# Mutations at the interface between a nanobody and protein piccolo

The starting design was a nanobody modelled against a surface of protein piccolo made up largely of β-strands, with its CDR2 loop supplying most of the contact.

Target sequence: MGEIKIALKKEIKTEGDQLVLEILQCRNITYKFKSPDHLPDLYVKLYVVNIATQKRIIKKKTRVCRHDREPSFNETFRFCMNPAGHSLQLFLVSNAGKFVKKTLIGEAYVWLDKVDLRKRVVSWHKLLASTAQIHS

Starting nanobody: QVQLQESGGGLVQAGGSLRLSCKASGIPLDRFHTTWYRQAPGKERELVALIFPESEPYTVDSVKGRFTISRDNVQNTVYLEMNNLKPEDTAVYYCNAKRGFGGRPYWGQGTQVTVSS

Folding the sequences together gives this model.
């Protein structure tokens, strides 16, 4: 359903380790909106999940990027946590308007144990077709 | 009616291999988050491996390189291939399936794996 560009690193601070996540941009959004000319309002909803417990321990969302099929968010999130044993879940969401059900465009999963967080890693991740399960 | 049935457990000597099966009816596992858990006597249930729709599977560090999770969509079955088994792998192994993170969890009854030294 498109791709999402993110950056990840771990920073070691005096108060403890921080996971630094940047939600950069999306491209090649192939979701079929109401019309070919429709310019959606898009945002990213994200969760950090403890893999062992399957619990979502952090929930955040970006600002809404309005009327843009290739949104640039460029938002940084910092979490005081050890990234080991955790995953990142990303959901691209269309805000279709006031009093309208939000539409899940696509989703991506990142296993944080498989990323070398010693330096800033920038990567594109495929947004997979959703099973249409958005949880509040 | 949704049912998960685990099979393939048993007694095996250390260094041996087993293949566990989780066969589902009433749900299509290729649309579900499928997870293998295990529980040893006196211990809490722990996650071992998971496989999500269209995503790369995951195994925990303690079994990485020894256990492999896979899915057969035709048979609607998720497998756990366990190699180089150790006594500490002795546990009841449970299959869990959820439609996403907020979905209703379905559990199998478990299959015993016993690894003798």
């Amino acid at each position: 359903m498109g791709e999402i560009k993110i950056a990840l690193k771990k920073e070691i601070k005096t108060e403890g380790d921080q996971l630094v996540l940047e939600i950069l941009q999306c491209r090649n959004i192939t979701y079929k909106f109401k019309s070919p000319d429709h310019l959606p309002d898009l945002y990213v909803k994200l969760y950090v999940v403890n893999i062992a417990t399957q619990k979502r321990i952090i929930k955040k969302k970006t600002r809404v990027c309005r009327h843009d099929r290739e949104p640039s968010f460029n938002e940084t999130f910092r979490f005081c946590m050890n990234p080991a044993g955790h995953s990142l879940q990303l959901f691209l969401v269309s805000n279709a308007g006031k009093f309208v059900k939000k539409t899940l465009i696509g989703e991506a999963y990142v296993w944080l144990d498989k990323v070398d967080l010693r330096k800033r890693v920038v990567s594109w991740h495929k947004l997979l077709a959703s099973t249409a399960q958005i949880h509040s | 009616q949704v049912q998960l049935q685990e099979s393939g457990g048993g007694l095996v000597q250390a260094g041996g291999s087993l293949r566990l099966s989780c066969k589902a009816s009433g749900i299509p596992l290729d649309r579900f988050h499928t997870t293998w858990y295990r529980q040893a006597p006196g211990k809490e249930r722990e996650l071992v491996a998971l496989i999500f729709p269209e995503s790369e599977p995951y195994t925990v560090d303690s079994v990485k390189g020894r256990f492999t999770i896979s899915r057969d969509n035709v048979q609607n079955t998720v497998y756990l291939e366990m190699n180089n088994l150790k006594p500490e792998d002795t546990a009841v192994y449970y299959c869990n399936a959820k439609r996403g993170f907020g979905g209703r969890p379905y559990w199998g009854q478990g299959t015993q794996v016993t690894v003798s030294s």

Nanobody residues Leu50, Phe52 and Tyr58 gathered around the target's Trp111, which also formed a hydrogen bond with the backbone of binder Glu56. Phe52 additionally lay against target Tyr109, while Tyr58 met target Ile51 and hydrogen-bonded to Asp113. Framework Leu47 rested on target Ile51 and Gln54, and Phe101 in CDR3 reached target Val49, Arg56 and Gln89.

Numbering runs sequentially along each chain and follows no antibody scheme. All structures and binding outcomes here were predicted, and none was measured. Each trial was compared with the parent sequence, meaning the best design up to that point.

## Ser55→Asn

With Ser55→Asn in CDR2, predicted affinity fell sharply. Serine had only grazed target Tyr109 and Trp111, and the asparagine variant could not be placed reliably on the target. The larger amide may not have fitted this arrangement of the loop, though such light contacts explain little.

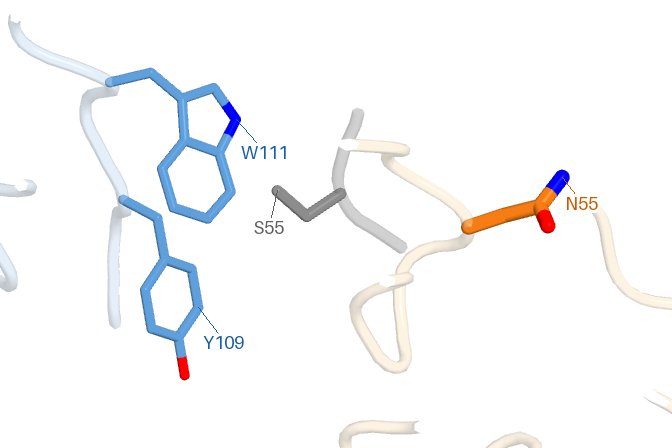
Ser55→Asn is overlaid on the parent pose near target Tyr109 and Trp111, with the old side chain in gray, the new one in orange and target residues in blue. Dashes in these pictures mark polar contacts in a single prediction; the description keeps to bonds found in a majority of the models.

## Gly100→Leu

Gly100→Leu in CDR3 was expected to give a much weaker binder. The glycine had no consistent contact with the target, yet replacing it left the binding mode uncertain. Glycine permits backbone angles that other residues disfavor, so leucine may have distorted or crowded the loop.

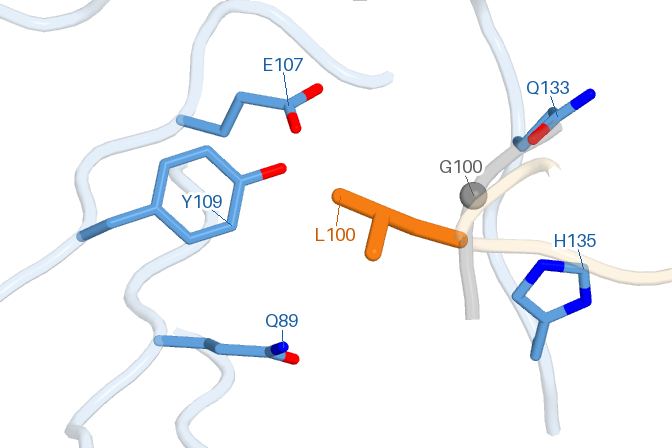
Gly100→Leu is overlaid on the parent pose near target Gln89, Glu107 and Tyr109.

## Tyr58→Phe

The modelled interface deteriorated severely after Tyr58→Phe in CDR2. Tyrosine had set its ring against target Ile51 and Trp111 and hydrogen-bonded to Asp113, whereas the variant found no dependable pose. Because phenylalanine lacks only the hydroxyl, the bond to Asp113 was probably important in this parent sequence.

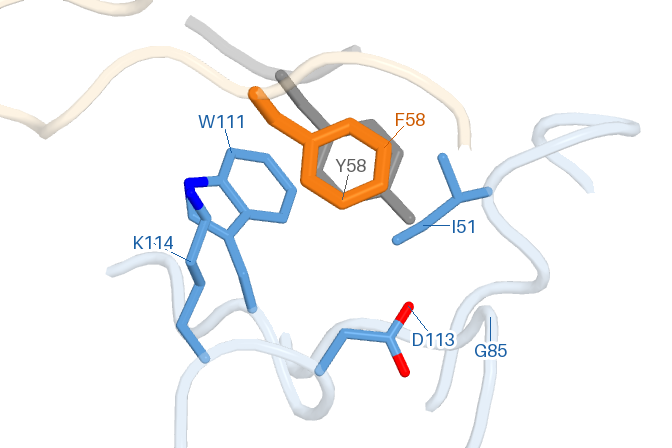
Tyr58→Phe is shown with target Ile51, Trp111 and Asp113.

## Arg99→Leu

Arg99→Leu in CDR3 left predicted affinity essentially unchanged and was not retained. Arginine had brushed target Thr131; leucine settled against it, as did binder Arg31. The closer fit to this target loop apparently added little, and the positive charge at position 99 seemed dispensable.

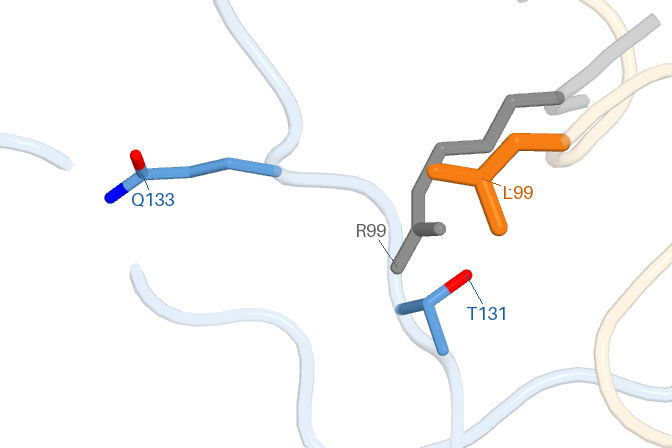
Arg99→Leu appears beside target Thr131 and Gln133.

## Phe52→Tyr

Predicted affinity rose with Phe52→Tyr in CDR2, and this variant became the parent sequence. Both rings lay against target Tyr109 and Trp111, so the contacts did not account for the gain. The added hydroxyl may have suited the polar surroundings of this aromatic patch.

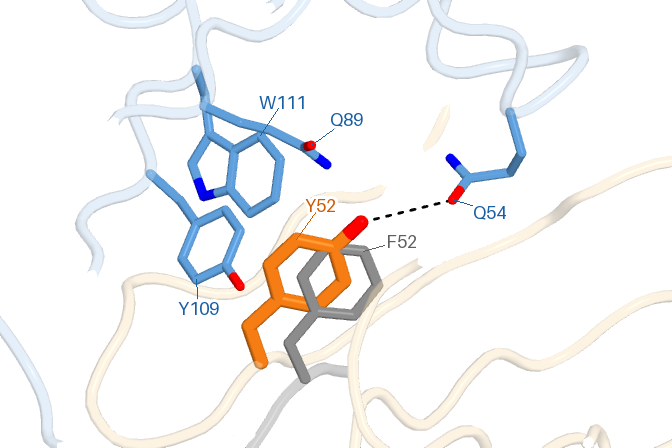
Phe52→Tyr is shown with target Gln89, Tyr109 and Trp111.

## Phe101→Pro

Phe101→Pro in CDR3 lowered predicted affinity. Proline preserved the contacts with target Arg56 and Gln89 and added Phe91, and the backbone of binder Pro57 gained a hydrogen bond to target Lys114. However, binder Glu54 lost its salt bridge to target Lys126. That loss, or the constraint proline places on the loop, may have outweighed the additions.

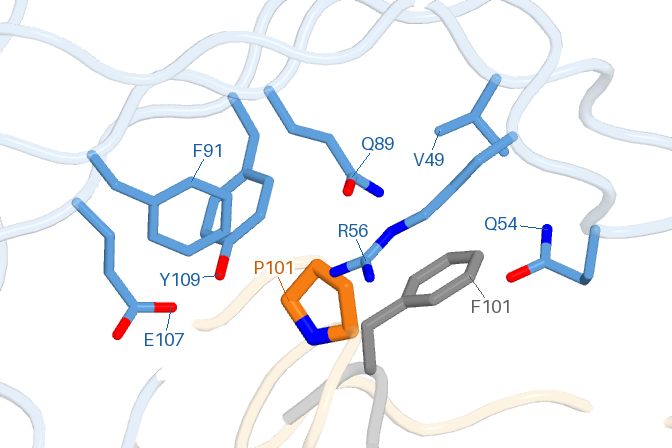
Phe101→Pro appears among target Arg56, Gln89 and Phe91.

## Ser55→Asn alongside Tyr52

When Ser55→Asn was repeated with Tyr52 present, the modelled interface improved, and the mutation was carried forward. Where serine had made only glancing contact, asparagine hydrogen-bonded to the backbone of target Tyr109 and rested against Trp111. The nanobody shifted, and its Tyr52 gained hydrogen bonds to target Ser87 and Gln89. In exchange, binder Glu54 lost its salt bridge to Lys126, Tyr58 its bond to Asp113, and Phe101 its contact with Arg56.

The parent sequences in the two Ser55→Asn trials differed only at position 52. Tyrosine there may have supported a pose in which the amide could reach the target strand.

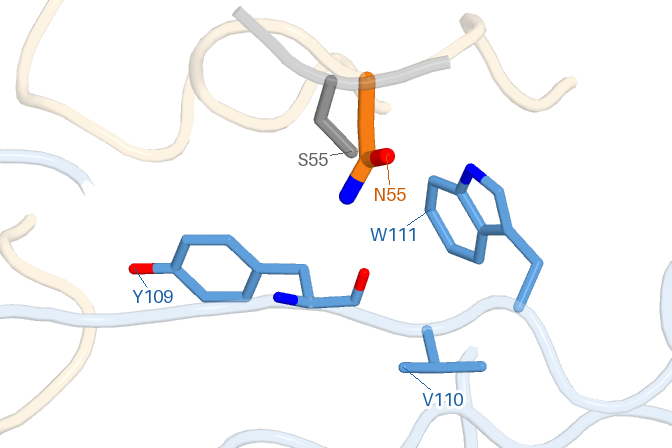
Ser55→Asn is shown along target Tyr109, Val110 and Trp111.

## Arg99→Gly

The Arg99→Gly variant was expected to be a weaker binder. Arginine had skimmed target Thr131 and Ala132, and glycine remained loosely near Thr131, but binder Phe101 lost contact with target Tyr47 and Ile134. Since leucine had been tolerated here earlier, added CDR3 flexibility was a likelier cause than the missing charge.

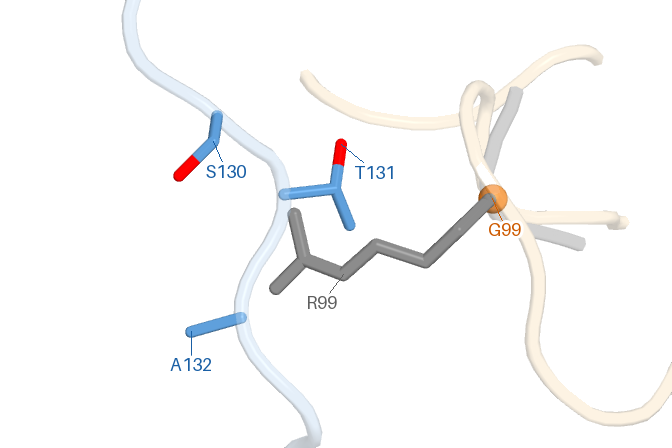
Arg99→Gly appears near target Ser130, Thr131 and Ala132.

## Gly100→Leu alongside Tyr52 and Asn55

On the updated parent sequence, Gly100→Leu again caused a steep fall in predicted affinity. The glycine backbone had by now formed a hydrogen bond to target Arg56, and with leucine no convincing complex emerged. The same result in both backgrounds suggested that the loop needed the small size or backbone freedom of glycine.

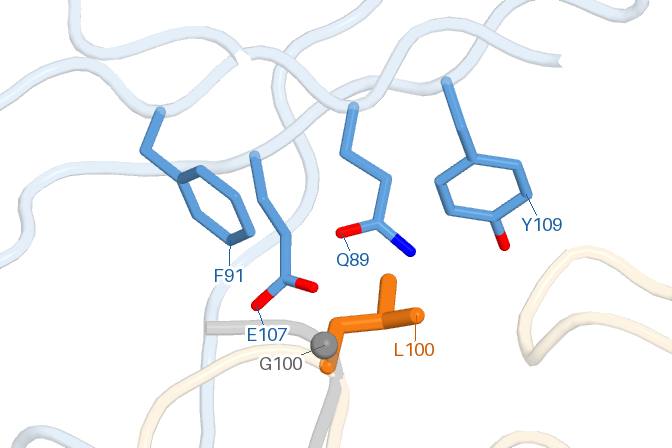
Gly100→Leu is shown with target Gln89, Phe91, Glu107 and Tyr109.

## Lys98→His

Lys98→His in CDR3 made the modelled interface deteriorate greatly. Lysine had made only faint contact with target Gln54, yet the histidine variant had no well-defined position on the target. That contact was too slight to explain the result, and an effect on loop shape was possible.

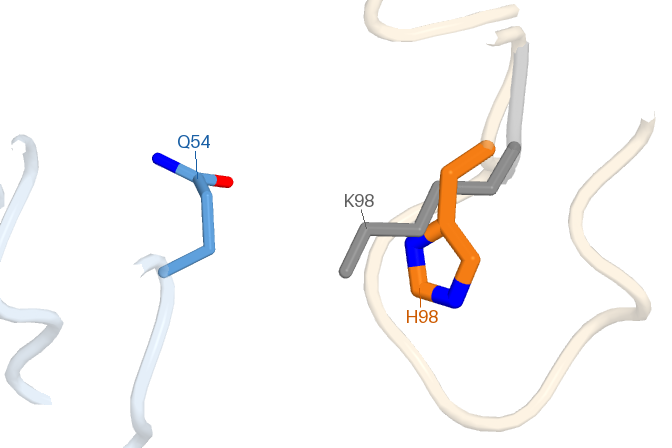
Lys98→His is overlaid on the parent pose beside target Gln54.

## Arg31→Met

A much weaker binder was predicted for Arg31→Met in CDR1. Arginine had sat at the fringe of the interface, just reaching target Leu128 and Ala129, and methionine left the pose unresolved. Methionine keeps a long side chain but gives up the charged tip; the contacts did not reveal why this should matter.

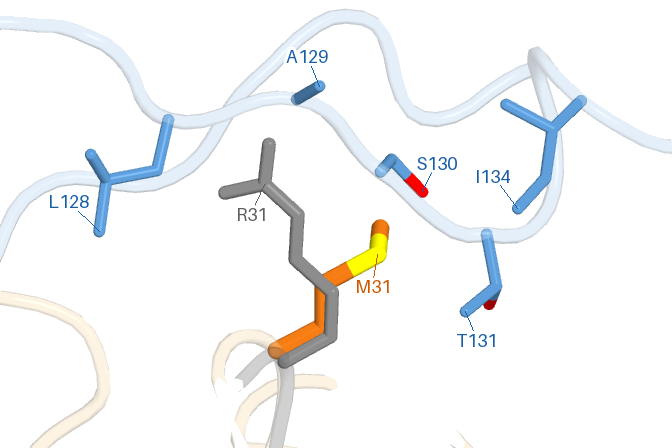
Arg31→Met appears near target Leu128, Ala129 and Thr131.

## Tyr52→Asn

Predicted affinity dropped far below that of the parent sequence with Tyr52→Asn. Tyrosine had covered target Tyr109 and Trp111 while hydrogen-bonding to Ser87 and Gln89, and the variant could not be positioned with confidence. A short polar amide probably offered too little nonpolar surface to the target's rings.

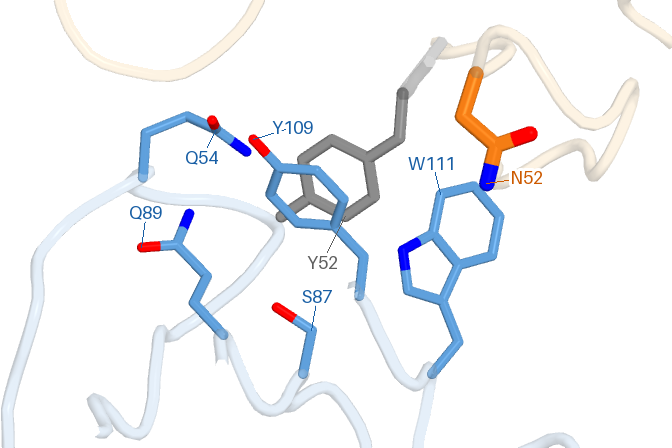
Tyr52→Asn is shown with target Ser87, Gln89, Tyr109 and Trp111.

## Lys98→Pro

After Lys98→Pro, the modelled interface deteriorated drastically. The light touch of lysine on target Gln54 gave way to an uncertain binding mode. As both histidine and proline were poorly tolerated, lysine may have helped to organize the base of CDR3.

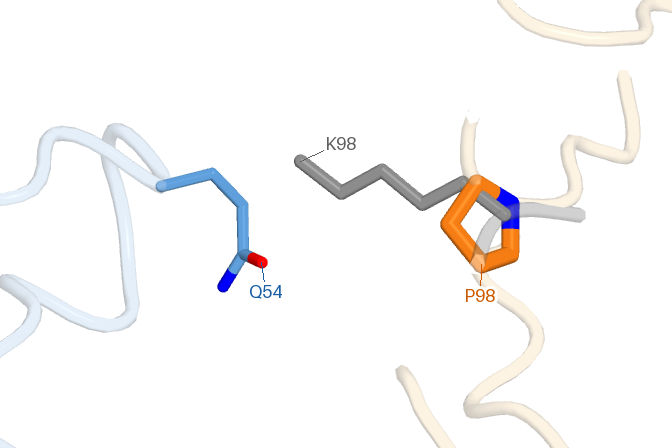
Lys98→Pro is overlaid on the parent pose next to target Gln54.

## Tyr52→Leu

Predicted affinity held about level with Tyr52→Leu, so tyrosine stayed in the parent sequence. Leucine gave up the hydrogen bonds to target Ser87 and Gln89 but still lay against Tyr109 and Trp111. As the nanobody repositioned, its Tyr58 regained the bond to Asp113 and its Phe101 met Gln54 and Arg56. Meanwhile, binder His33 and Pro53 lost interactions with Tyr109, and Glu56 lost its backbone bond to Trp111. Nonpolar coverage thus seemed more important at position 52 than aromaticity itself.

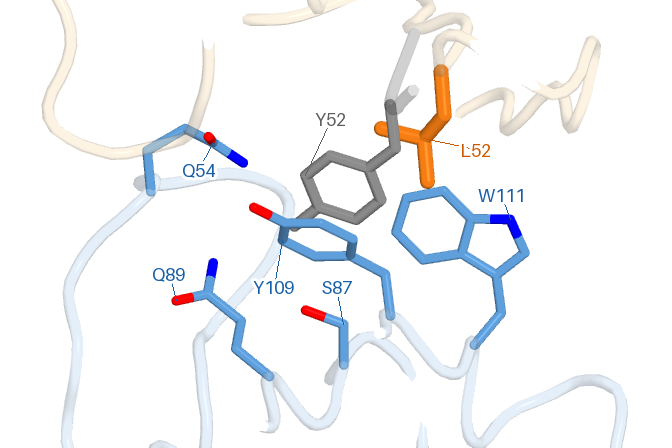
Tyr52→Leu appears among target Ser87, Gln89, Tyr109 and Trp111.

## Glu56→Pro

Glu56→Pro in CDR2 improved the modelled interface greatly and was adopted into the parent sequence. Proline forfeited the salt bridge that glutamate had made with target Lys114, but kept the backbone hydrogen bond to Trp111 and pressed its ring against that residue. The pose adjusted, restoring the salt bridge from binder Glu54 to Lys126 and the bond from Tyr58 to Asp113. Binder His33 lost its hydrogen bond to Tyr109, and Tyr52 moved off Ser87.

Proline plausibly both added nonpolar surface against the tryptophan and stiffened CDR2 in a shape that matched the strand.

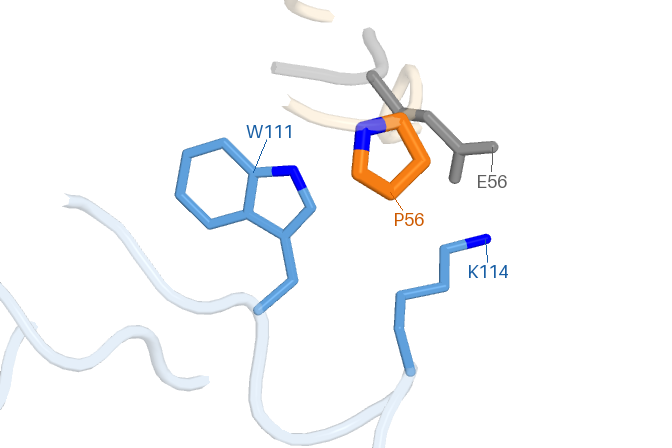
Glu56→Pro is shown beside target Trp111 and Lys114.

## Tyr52→Val

Tyr52→Val was expected to produce a far weaker binder and was not kept. Valine still touched target Tyr109 and Trp111, but binder Val60 lost contact with target Ala52. Binder Phe101 gained Gln89 while losing Phe91 and its backbone hydrogen bond to Glu107. Shorter than leucine and branched close to the backbone, valine may have reached the aromatic patch only at the expense of the fit elsewhere.

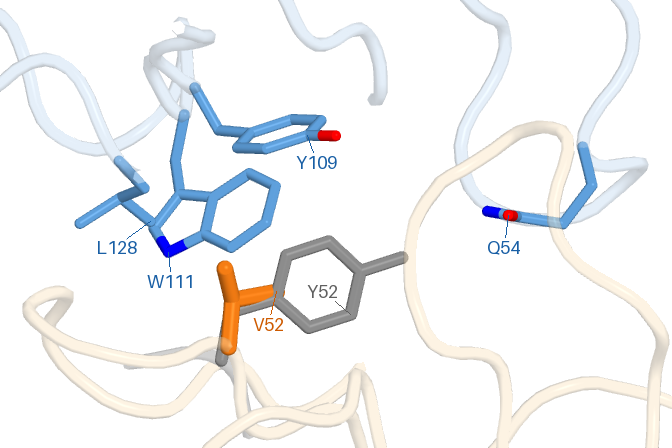
Tyr52→Val appears with target Tyr109, Trp111 and Leu128.

## The final design: Phe52→Tyr/Ser55→Asn/Glu56→Pro

The best design carried Phe52→Tyr/Ser55→Asn/Glu56→Pro, all in CDR2. Its interface was modelled with confidence, and its predicted affinity was far above that of the starting nanobody.

Final nanobody: QVQLQESGGGLVQAGGSLRLSCKASGIPLDRFHTTWYRQAPGKERELVALIYPENPPYTVDSVKGRFTISRDNVQNTVYLEMNNLKPEDTAVYYCNAKRGFGGRPYWGQGTQVTVSS

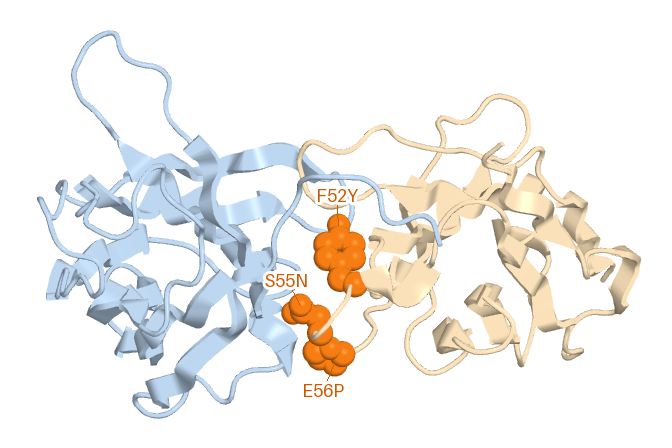
The final complex is shown with the target in pale blue, the binder in pale orange and the side chains from Phe52→Tyr/Ser55→Asn/Glu56→Pro as orange spheres.

## What the target wants from a binder

The predictions favored a CDR2 loop fitted closely around target Tyr109 and Trp111. Binder position 52 called for a sizeable side chain with nonpolar surface: tyrosine did better than phenylalanine, and leucine matched it in the background tested. Asn55 supplied an amide to bond with the target backbone, but helped only once Tyr52 was present. At position 56, proline against Trp111 was preferred to a salt-bridging glutamate, and at position 58 the preference was for tyrosine, whose hydroxyl could reach Asp113.

Around this core, binder His33 and Leu50 added contact with the target's aromatic patch, Glu54 paired with target Lys126, and framework Leu47 and Val60 rested on target Ala52, although none of these positions was varied. In CDR3, Phe101 lay against target Arg56 and Phe91 and bonded through its backbone to Glu107.

The predictions disfavored asparagine or valine at binder position 52, phenylalanine at 58, glycine at 99 and proline at 101. They also favored keeping Arg31, Lys98 and Gly100, where every replacement tried sharply lowered predicted affinity even though these residues made little direct contact.